Shaping a nanobody against a bacterial STAS domain

The starting design is a 122-residue nanobody set against a largely helical face of its target, the sulfate transporter/antisigma-factor antagonist STAS from Marinomonas. All structures and effects on binding here are computed, and none has been tested by experiment. Residues are numbered sequentially along each chain, not by an antibody scheme.

Target: MINCVKRDGVATIEIQGAFDFSCHKGFTEAIEKLKAEEVVRVDLSQTTYLDSSALGMLILLRDHVKVVNGSVVLFSPDETVNNALKMANFDRLFKIER

Starting nanobody: QVQLQESGGGSVQPGGSLTLSCAASGYTDGIIMTGWFRQAPGKENEGVAAILTARGSTTYADSVKGRFTISRDNAKDTVYLRMNSLKPEDTAIYYCASHVFDYEVGRLLKYWGQGTQVTVSS

Modelled complex:
């Protein structure tokens, strides 16, 4: 389940449950609602799993946000999700906050 | 897979206009977003404009707003960047990139073109 909340120049994309291919329409719709936010936060605190299609969606988001010179922060992944991100070298591509 | 070919670059005087094209071939039905990025000598790669395929939503860097227009011709699988009122600071190699869902394997892949040079000098 994808939810997007906007506040004070920050957009938060909340991902509940599995972050996989089934999320692509909801994730793309969230990207379309962005309006040059300085920071886009991806809230992974309720994310139980992510796969290679989720990694691709994060790259899509980063490229989109890069057009407006914004940044993407991955927020609050649990140990399992954080390890998957690190194995893909995403800690080199994104700021990951706890 | 998808191949991207940029064209339309060249040299113009300040105030001039150019239109860049990004022609996609291969599996183009899965394209979700196409963006233009540029790199000037000694500078980092920066975003210029992007268009999302589903609704045609566009986004522009502040430095090009009002001067550049991104558009897509669905029939030709081609994305255009019309550049008006060009300035010397627009001088760069311009690259297009497309994000493509491969629905058979459920993966999102990114493809780049090889780049086209835009030079704006008096």
């Amino acid at each position: 389940m994808i939810n997007c909340v906007k506040r004070d120049g920050v957009a938060t994309i909340e991902i509940q449950g599995a972050f996989d291919f089934s999320c692509h329409k909801g994730f793309t719709e969230a990207i379309e609602k962005l309006k040059a936010e300085e920071v886009v936060r991806v809230d992974l605190s309720q994310t139980t799993y992510l796969d290679s299609s989720a990694l691709g969606m994060l790259i899509l988001l980063r490229d989109h946000v890069k057009v407006v010179n914004g940044s993407v922060v991955l927020f609050s992944p649990d140990e399992t999700v954080n390890n998957a991100l690190k194995m893909a070298n995403f800690d080199r591509l994104f700021k990951i906050e706890r | 897979q998808v191949q991207l070919q940029e064209s339309g670059g060249g040299s113009v005087q300040p105030g001039g206009s150019l239109t860049l094209s990004c022609a996609a071939s291969g599996y183009t039905d899965g394209i979700i977003m196409t963006g233009w990025f540029r790199q000037a000598p000694g500078k980092e790669n920066e975003g210029v404009a992007a268009i999302l395929t589903a609704r045609g939503s566009t986004t522009y860097a502040d430095s090009v707003k009002g001067r550049f227009t991104i558009s897509r011709d669905n029939a030709k699988d081609t994305v255009y960047l019309r550049m008006n009122s060009l300035k010397p600071e627009d001088t760069a190699i311009y690259y297009c990139a497309s994000h493509v869902f491969d629905y058979e394997v459920g993966r999102l892949l990114k493809y780049w073109g090889q780049g086209t040079q835009v030079t704006v000098s008096s």

In CDR3, the binder's Phe101 and Tyr103 lie against target Phe21, Leu108 covers target Gly56 and Met57, and His99 and Lys110 engage target Asp63. Met33 of CDR1 rests on target Leu60, Asp63 and His64. In CDR2, Leu52 and Arg55 meet target Glu32, while Thr59 hydrogen-bonds to target His64. Framework residues Phe37 and Asn45 reach target Lys66. Each round applies one or more swaps to the best design so far, the incumbent.

Round 1 tries R55E/L108F, and predicted affinity falls. The binder's Arg55 forms a salt bridge with target Glu32, whereas glutamate puts like charges together. Phe108 keeps the leucine's contacts and adds target His24 and Ser53, but binder Tyr103 loses target Phe21. Repulsion is a plausible cause, though the two swaps cannot be separated.

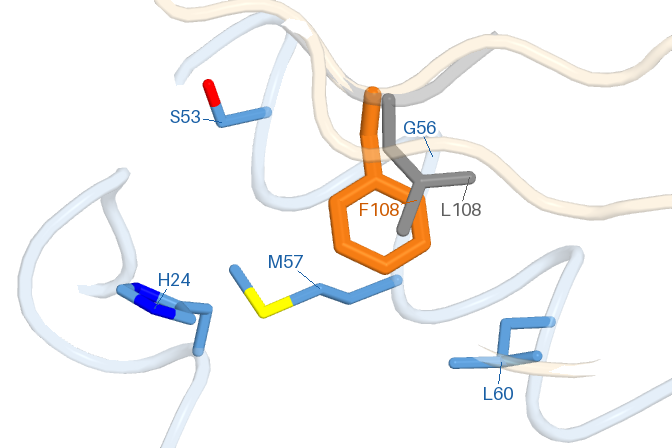
L108F beside target His24, Ser53, Gly56, Met57 and Leu60, with the old side chain gray, the new one orange and the target's residues blue. In every panel, a dashed line is a polar contact in that particular model; some don't hold up in repeat predictions, and the text doesn't count them.

In round 2, L52I/R55F is strongly disfavored by the calculation. Both original CDR2 side chains touch target Glu32, and phenylalanine cannot replace the arginine's salt bridge. The variant has no reliable placement on the target, so its contacts cannot be read.

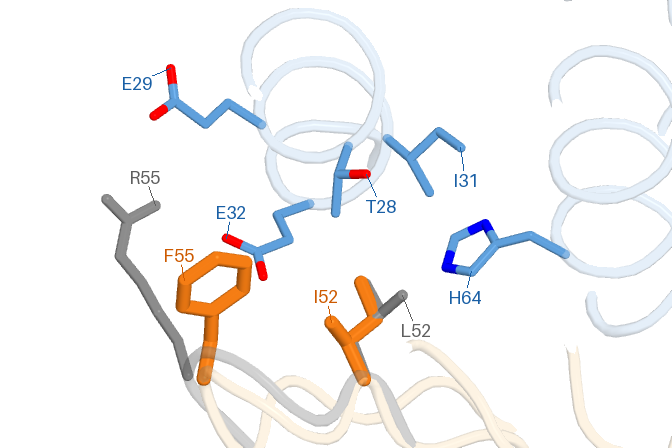
L52I/R55F laid onto the earlier design's pose, near target Thr28, Ile31, Glu32 and His64.

Round 3 brings R107H/L108K, which is predicted to bind far worse. The binder's Arg107 only grazes target Ser52 and Ser53, but Leu108 covers Gly56 and Met57, a nonpolar patch where a charge would be costly to bury. That is an inference, since the modeled complex is too uncertain to inspect.

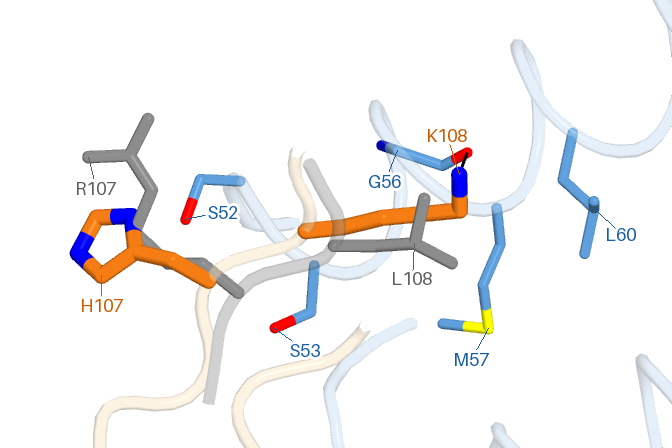
R107H/L108K near target Ser52, Ser53, Gly56, Met57 and Leu60.

Round 4 makes the single swap I32Q, and computed binding goes down. In CDR1, isoleucine lightly brushes target Thr28 and Leu60, while glutamine hydrogen-bonds to target His24. The new bond may not repay the cost of taking an amide out of water and placing it near a leucine.

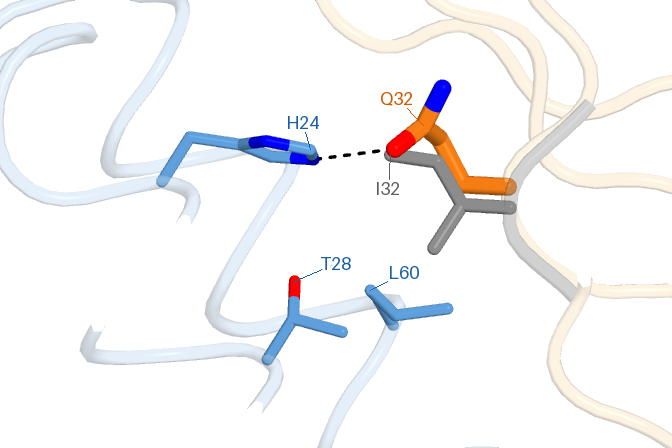
I32Q with target His24, Thr28 and Leu60.

With G106K in round 5, predicted affinity rises. Glycine at this CDR3 position hardly reaches target Phe21 and Ser53, whereas lysine lies against the Phe21 ring. Its long hydrocarbon stem can cover an aromatic surface while the charged tip stays wet, which may explain the gain. Lys106 joins the incumbent.

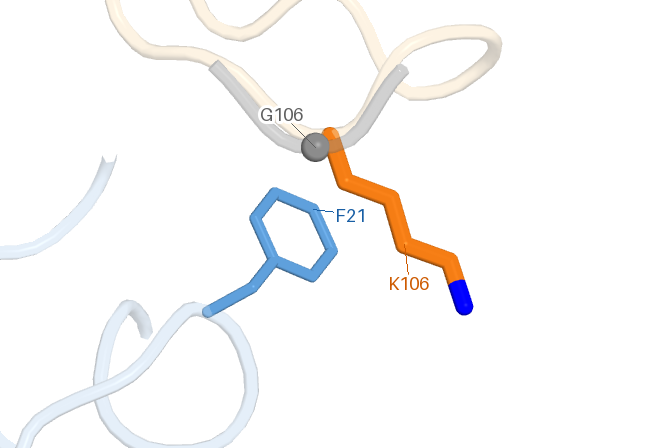
G106K beside target Phe21.

Round 6 combines I32V/L108V, and the pair is expected to help. Binder position 32 eases away from target Leu60. Val108 gives up Leu60 too, but keeps Gly56 and Met57 and adds Phe21 and Ser53, while binder Phe101 now reaches Leu60. Smaller nonpolar side chains may let the loops settle differently. Neither swap can claim the credit alone, and both are carried forward.

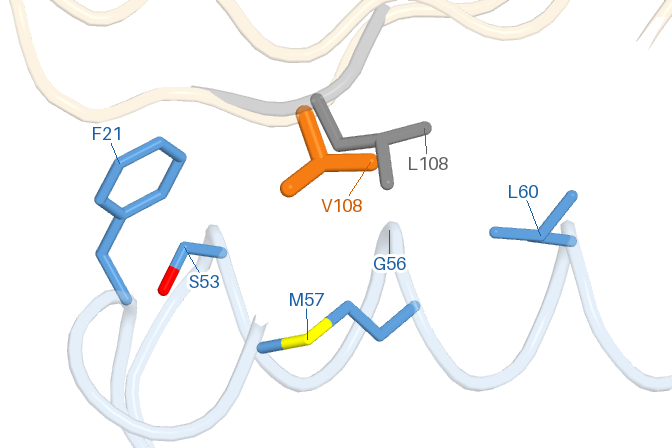
L108V among target Phe21, Ser53, Gly56, Met57 and Leu60.

For A50Y/R107W/K110R in round 7, computed binding drops sharply. Tyr50 in CDR2 meets target His64 and Val67, where alanine only skims Val67, and Trp107 stays peripheral. Arg110 preserves the salt bridge to target Asp63 and adds Ile59. However, binder Met33 loses Asp63, and framework Phe37 and Asn45 both lose target Lys66. The added bulk may be prying this edge apart.

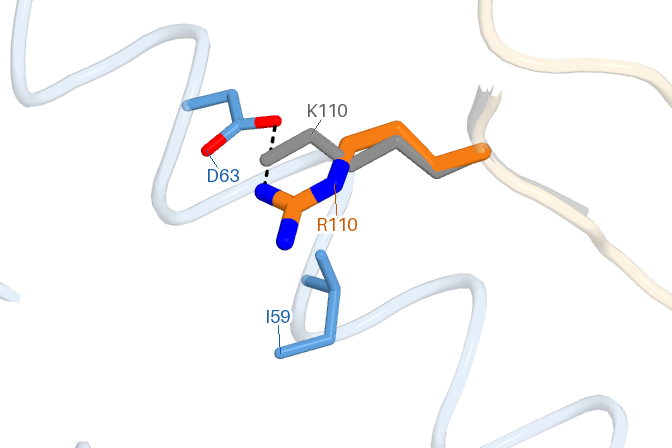
K110R with target Ile59 and Asp63.

Round 8 tests S57T/Y103L, and predicted affinity is essentially unchanged. Threonine in CDR2 keeps the serine's hydrogen bond to target Glu32, and leucine in CDR3 touches target Phe21 and His24 as tyrosine does. Each apparently does the same job as its predecessor. The incumbent stays.

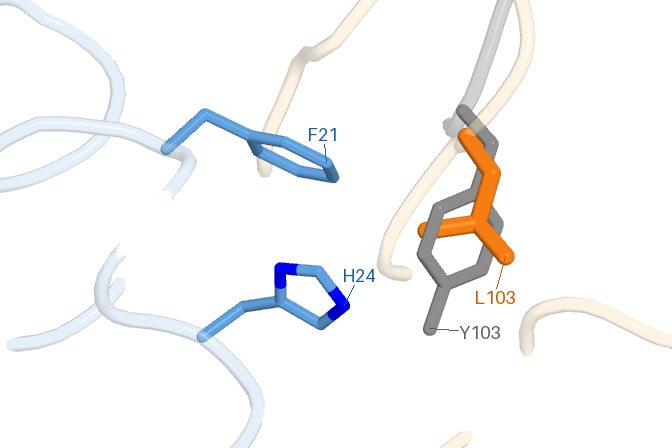
Y103L against target Phe21 and His24.

In round 9, S57D/R107A makes little difference to computed binding. Asp57 gives up the hydrogen bond to target Glu32, and binder Arg55 loses touch with that residue too. Ala107 replaces an arginine that is scarcely engaged. Either the lost contacts matter little or the swaps offset each other, and neither is kept.

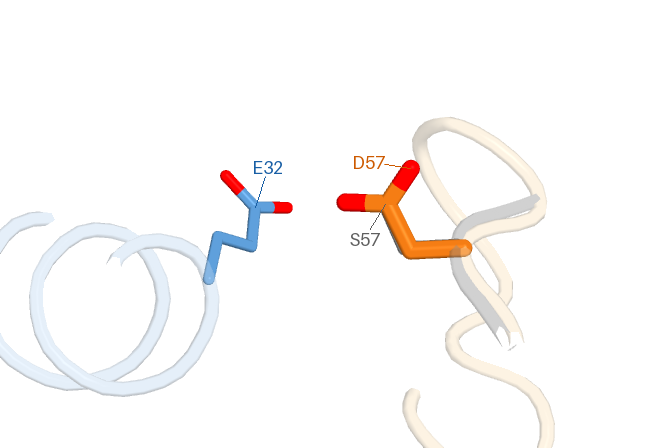
S57D near target Glu32.

Round 10 tries F101Y, which the calculation treats as about neutral. The binder's ring still contacts target Phe21, His24 and Leu60, and its new hydroxyl allows hydrogen bonds to Thr28 and the His24 backbone. Such bonds may simply replace those made with water. Phe101 remains.

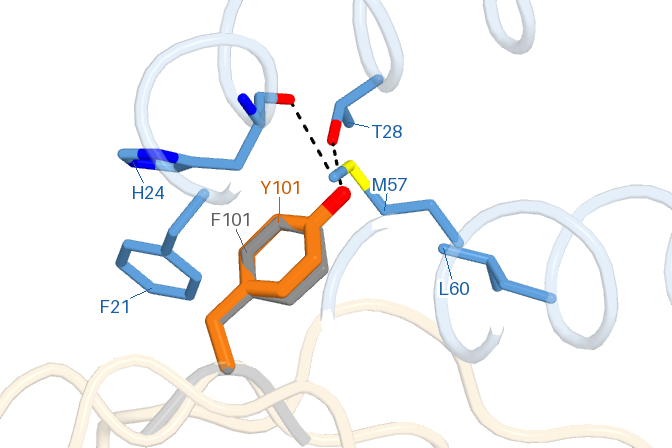
F101Y among target Phe21, His24, Thr28, Met57 and Leu60.

V32Y/V108N, in round 11, is expected to hurt badly. A large ring replaces the binder's small valine near target Thr28 and Leu60, and an amide replaces the one lying over Phe21, Gly56 and Met57. Crowding and lost nonpolar contact are both plausible, but no trustworthy binding position emerges to distinguish them.

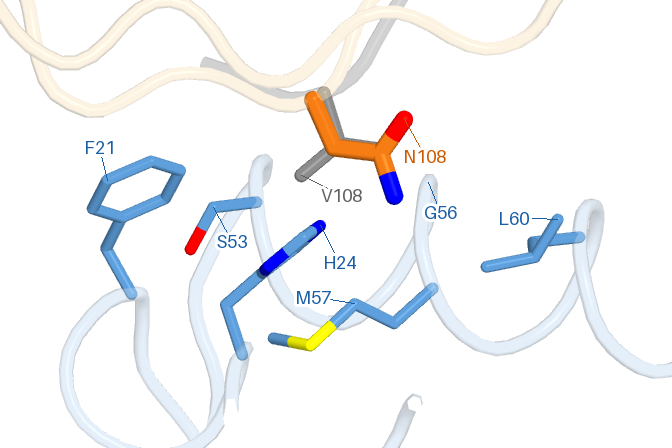
V108N with target Phe21, His24, Ser53, Gly56, Met57 and Leu60.

Round 12 applies L52I/R55G/V108K, and predicted affinity falls steeply. It reshapes the binder's leucine against target Ile31, Glu32 and His64, removes the arginine beside Glu32, and again puts lysine at the Gly56 and Met57 patch. The complex cannot be modeled with confidence, and any of these swaps could be responsible.

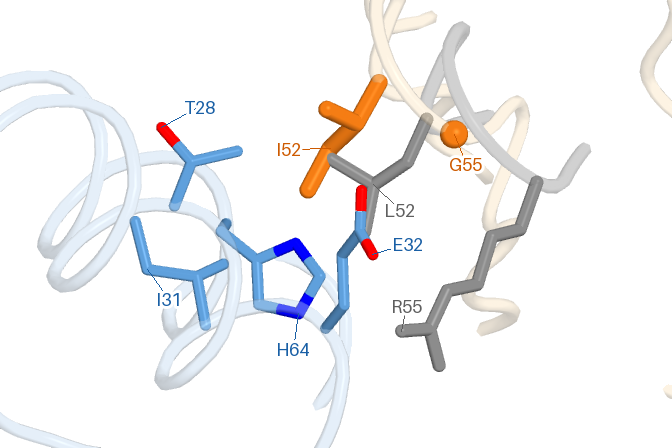
L52I/R55G near target Thr28, Ile31, Glu32 and His64.

In round 13, L52F/F101L/R107E is favored by the calculation. Phe52 meets target Ile31, Glu32 and His64 as leucine does, but with a broader surface. Leu101 keeps target Phe21 and His24 and releases Leu60, while binder Val32 closes onto Thr28 and Leu60. Glu107 turns a marginal contact into hydrogen bonds with target Ser52 and the Ser53 backbone, natural partners for a carboxylate. The gain belongs to the set, and all three enter the incumbent.

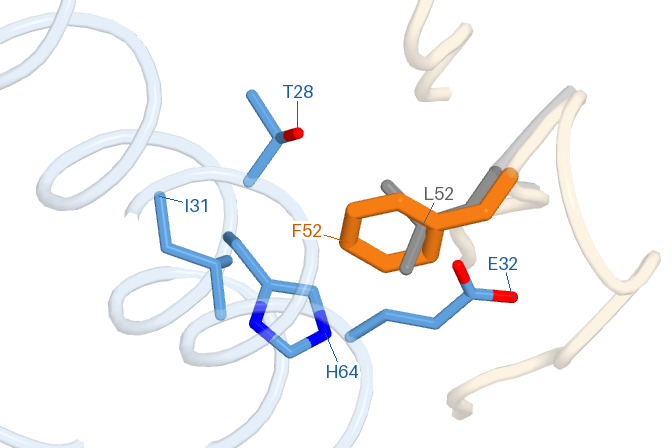
L52F beside target Thr28, Ile31, Glu32 and His64.

Round 14 introduces L101W/E107T, and the variant is predicted to bind much worse. Trp101 adds target Met57 to its contacts, but Thr107 loses the hydrogen bonds to target Ser52 and Ser53. Binder Val32, Phe37 and Val108 also lose target Leu60, Lys66 and Phe21, respectively. The indole may be too large, and threonine too short.

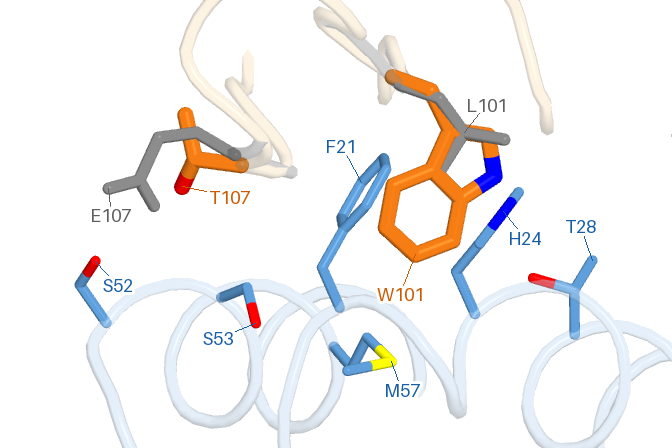
L101W/E107T with target Phe21, His24, Thr28, Ser52, Ser53 and Met57.

With F52G alone in round 15, computed binding goes down. Removing the binder's ring abandons target Ile31 and His64 and leaves only a faint touch on Glu32. Binder Thr59 also loses its hydrogen bond to His64. The side chain at 52 evidently contributes, probably by filling this space and steadying CDR2.

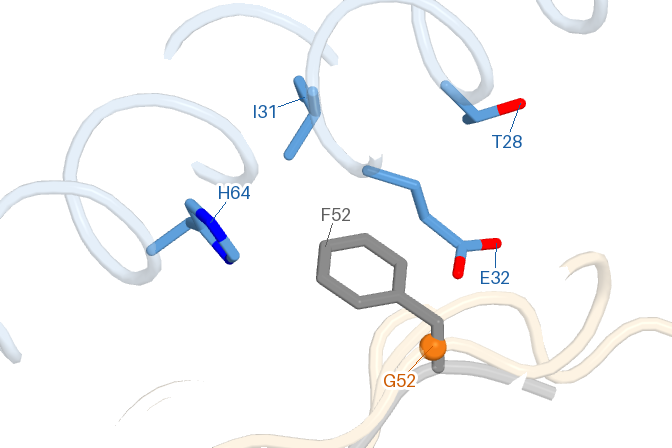
F52G near target Thr28, Ile31, Glu32 and His64.

Round 16 pairs G56T/T59N, and predicted affinity holds about level. Binder position 56 stays at the fringe of target Glu32. Asn59 trades the threonine's hydrogen bond to target His64 and contact with Val67 for Val68, while binder Phe37 picks up Val67. This edge seems able to rearrange, and the incumbent is retained.

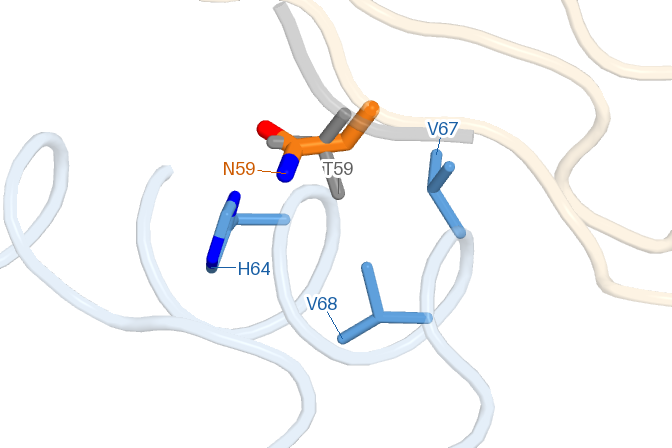
T59N with target His64, Val67 and Val68.

In round 17, F52Q/Y103W/E107M is disfavored by the calculation. Gln52 hydrogen-bonds to target His64 but loses Ile31, and binder Thr59 loses its own bond to His64. Trp103 keeps target Phe21 but not His24. Met107 touches target Ser52 and Ser53 without the glutamate's hydrogen bonds. Each swap surrenders something, so the blame cannot be assigned.

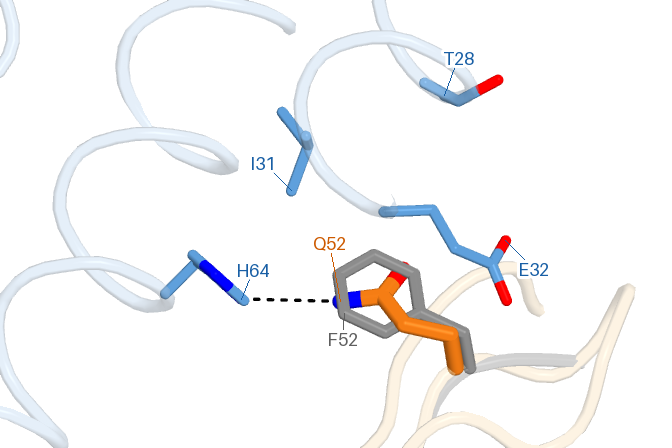
F52Q beside target Thr28, Ile31, Glu32 and His64.

Round 18 tries S57A/L101K/E107G, which is expected to hurt. Ala57 keeps a backbone hydrogen bond to target Glu32 but lacks the serine's side-chain bond. Lys101 bonds to target His24 while leaving Phe21, and Gly107 drops the bonds to target Ser52 and Ser53. Binder Arg55 regains its salt bridge to Glu32, apparently too little to compensate.

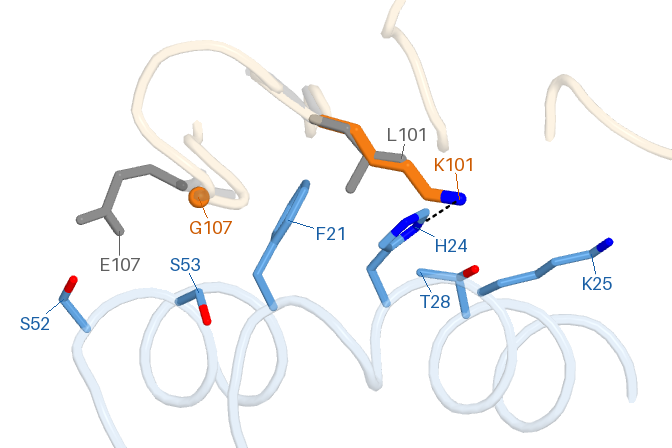
L101K/E107G with target Phe21, His24, Lys25, Thr28, Ser52 and Ser53.

For A54H in round 19, computed binding stays much the same. Both side chains at this CDR2 position merely skirt target Glu32, suggesting that the extra bulk points mostly into solvent. Binder Val32 slips off target Leu60 without an evident penalty. The swap is not adopted.

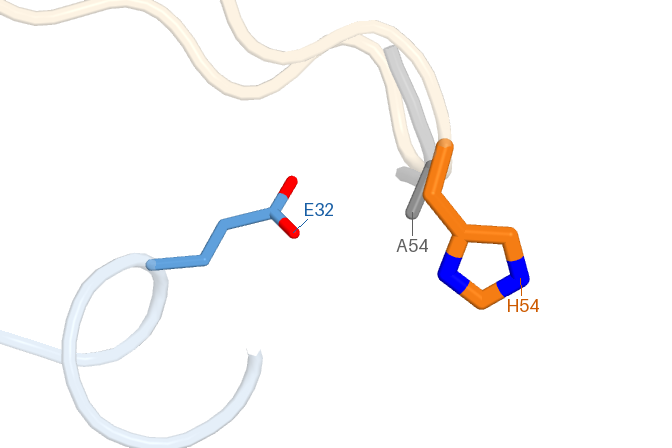
A54H near target Glu32.

The best design overall is the incumbent from round 13, carrying I32V/L52F/F101L/G106K/R107E/L108V. It is predicted to bind far better than the start, and its interface is modeled with confidence.

Final nanobody: QVQLQESGGGSVQPGGSLTLSCAASGYTDGIVMTGWFRQAPGKENEGVAAIFTARGSTTYADSVKGRFTISRDNAKDTVYLRMNSLKPEDTAIYYCASHVLDYEVKEVLKYWGQGTQVTVSS

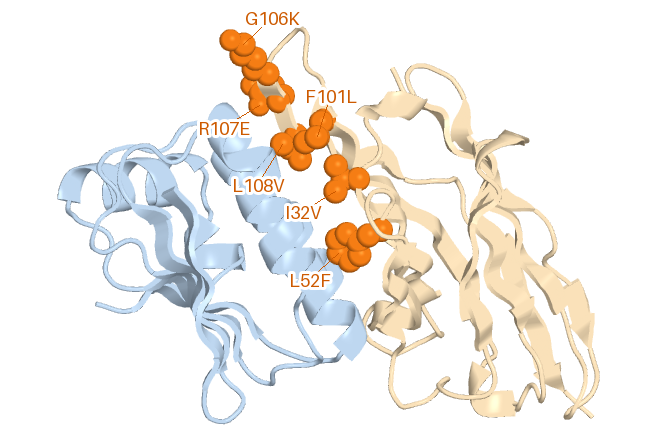
The final complex, with the target pale blue, the binder pale orange and the side chains that differ from the start as orange spheres.

The predictions favor nonpolar cover for the target's Phe21, Gly56, Met57 and Leu60. The binder supplies it with valine at 32 and 108, leucine at 101, tyrosine at 103 and the stem of Lys106, the only gain traced to a single swap. Glutamine at 32 is disfavored on its own. Lysine or asparagine at 108, and tryptophan or lysine at 101, appear only in variants predicted to bind worse, though always alongside other swaps.

Against target Ile31, Glu32 and His64, the calculations favor a substantial hydrophobic side chain at binder position 52, with phenylalanine in the best design and glycine disfavored. Arg55 is worth keeping beside Glu32, since every variant replacing it loses predicted affinity, although none isolates it. Target Ser52 and Ser53 appear to suit a hydrogen-bond acceptor such as Glu107.

Target Asp63 stays paired with binder His99 and Lys110, and target Lys66 with framework Phe37 and Asn45, so added bulk near this edge calls for caution. Binder positions 54, 56, 57 and 59 look more forgiving. Across this surface, the predictions favor well-fitted side chains and give little reward for an extra hydrogen bond alone, especially one that costs nonpolar contact.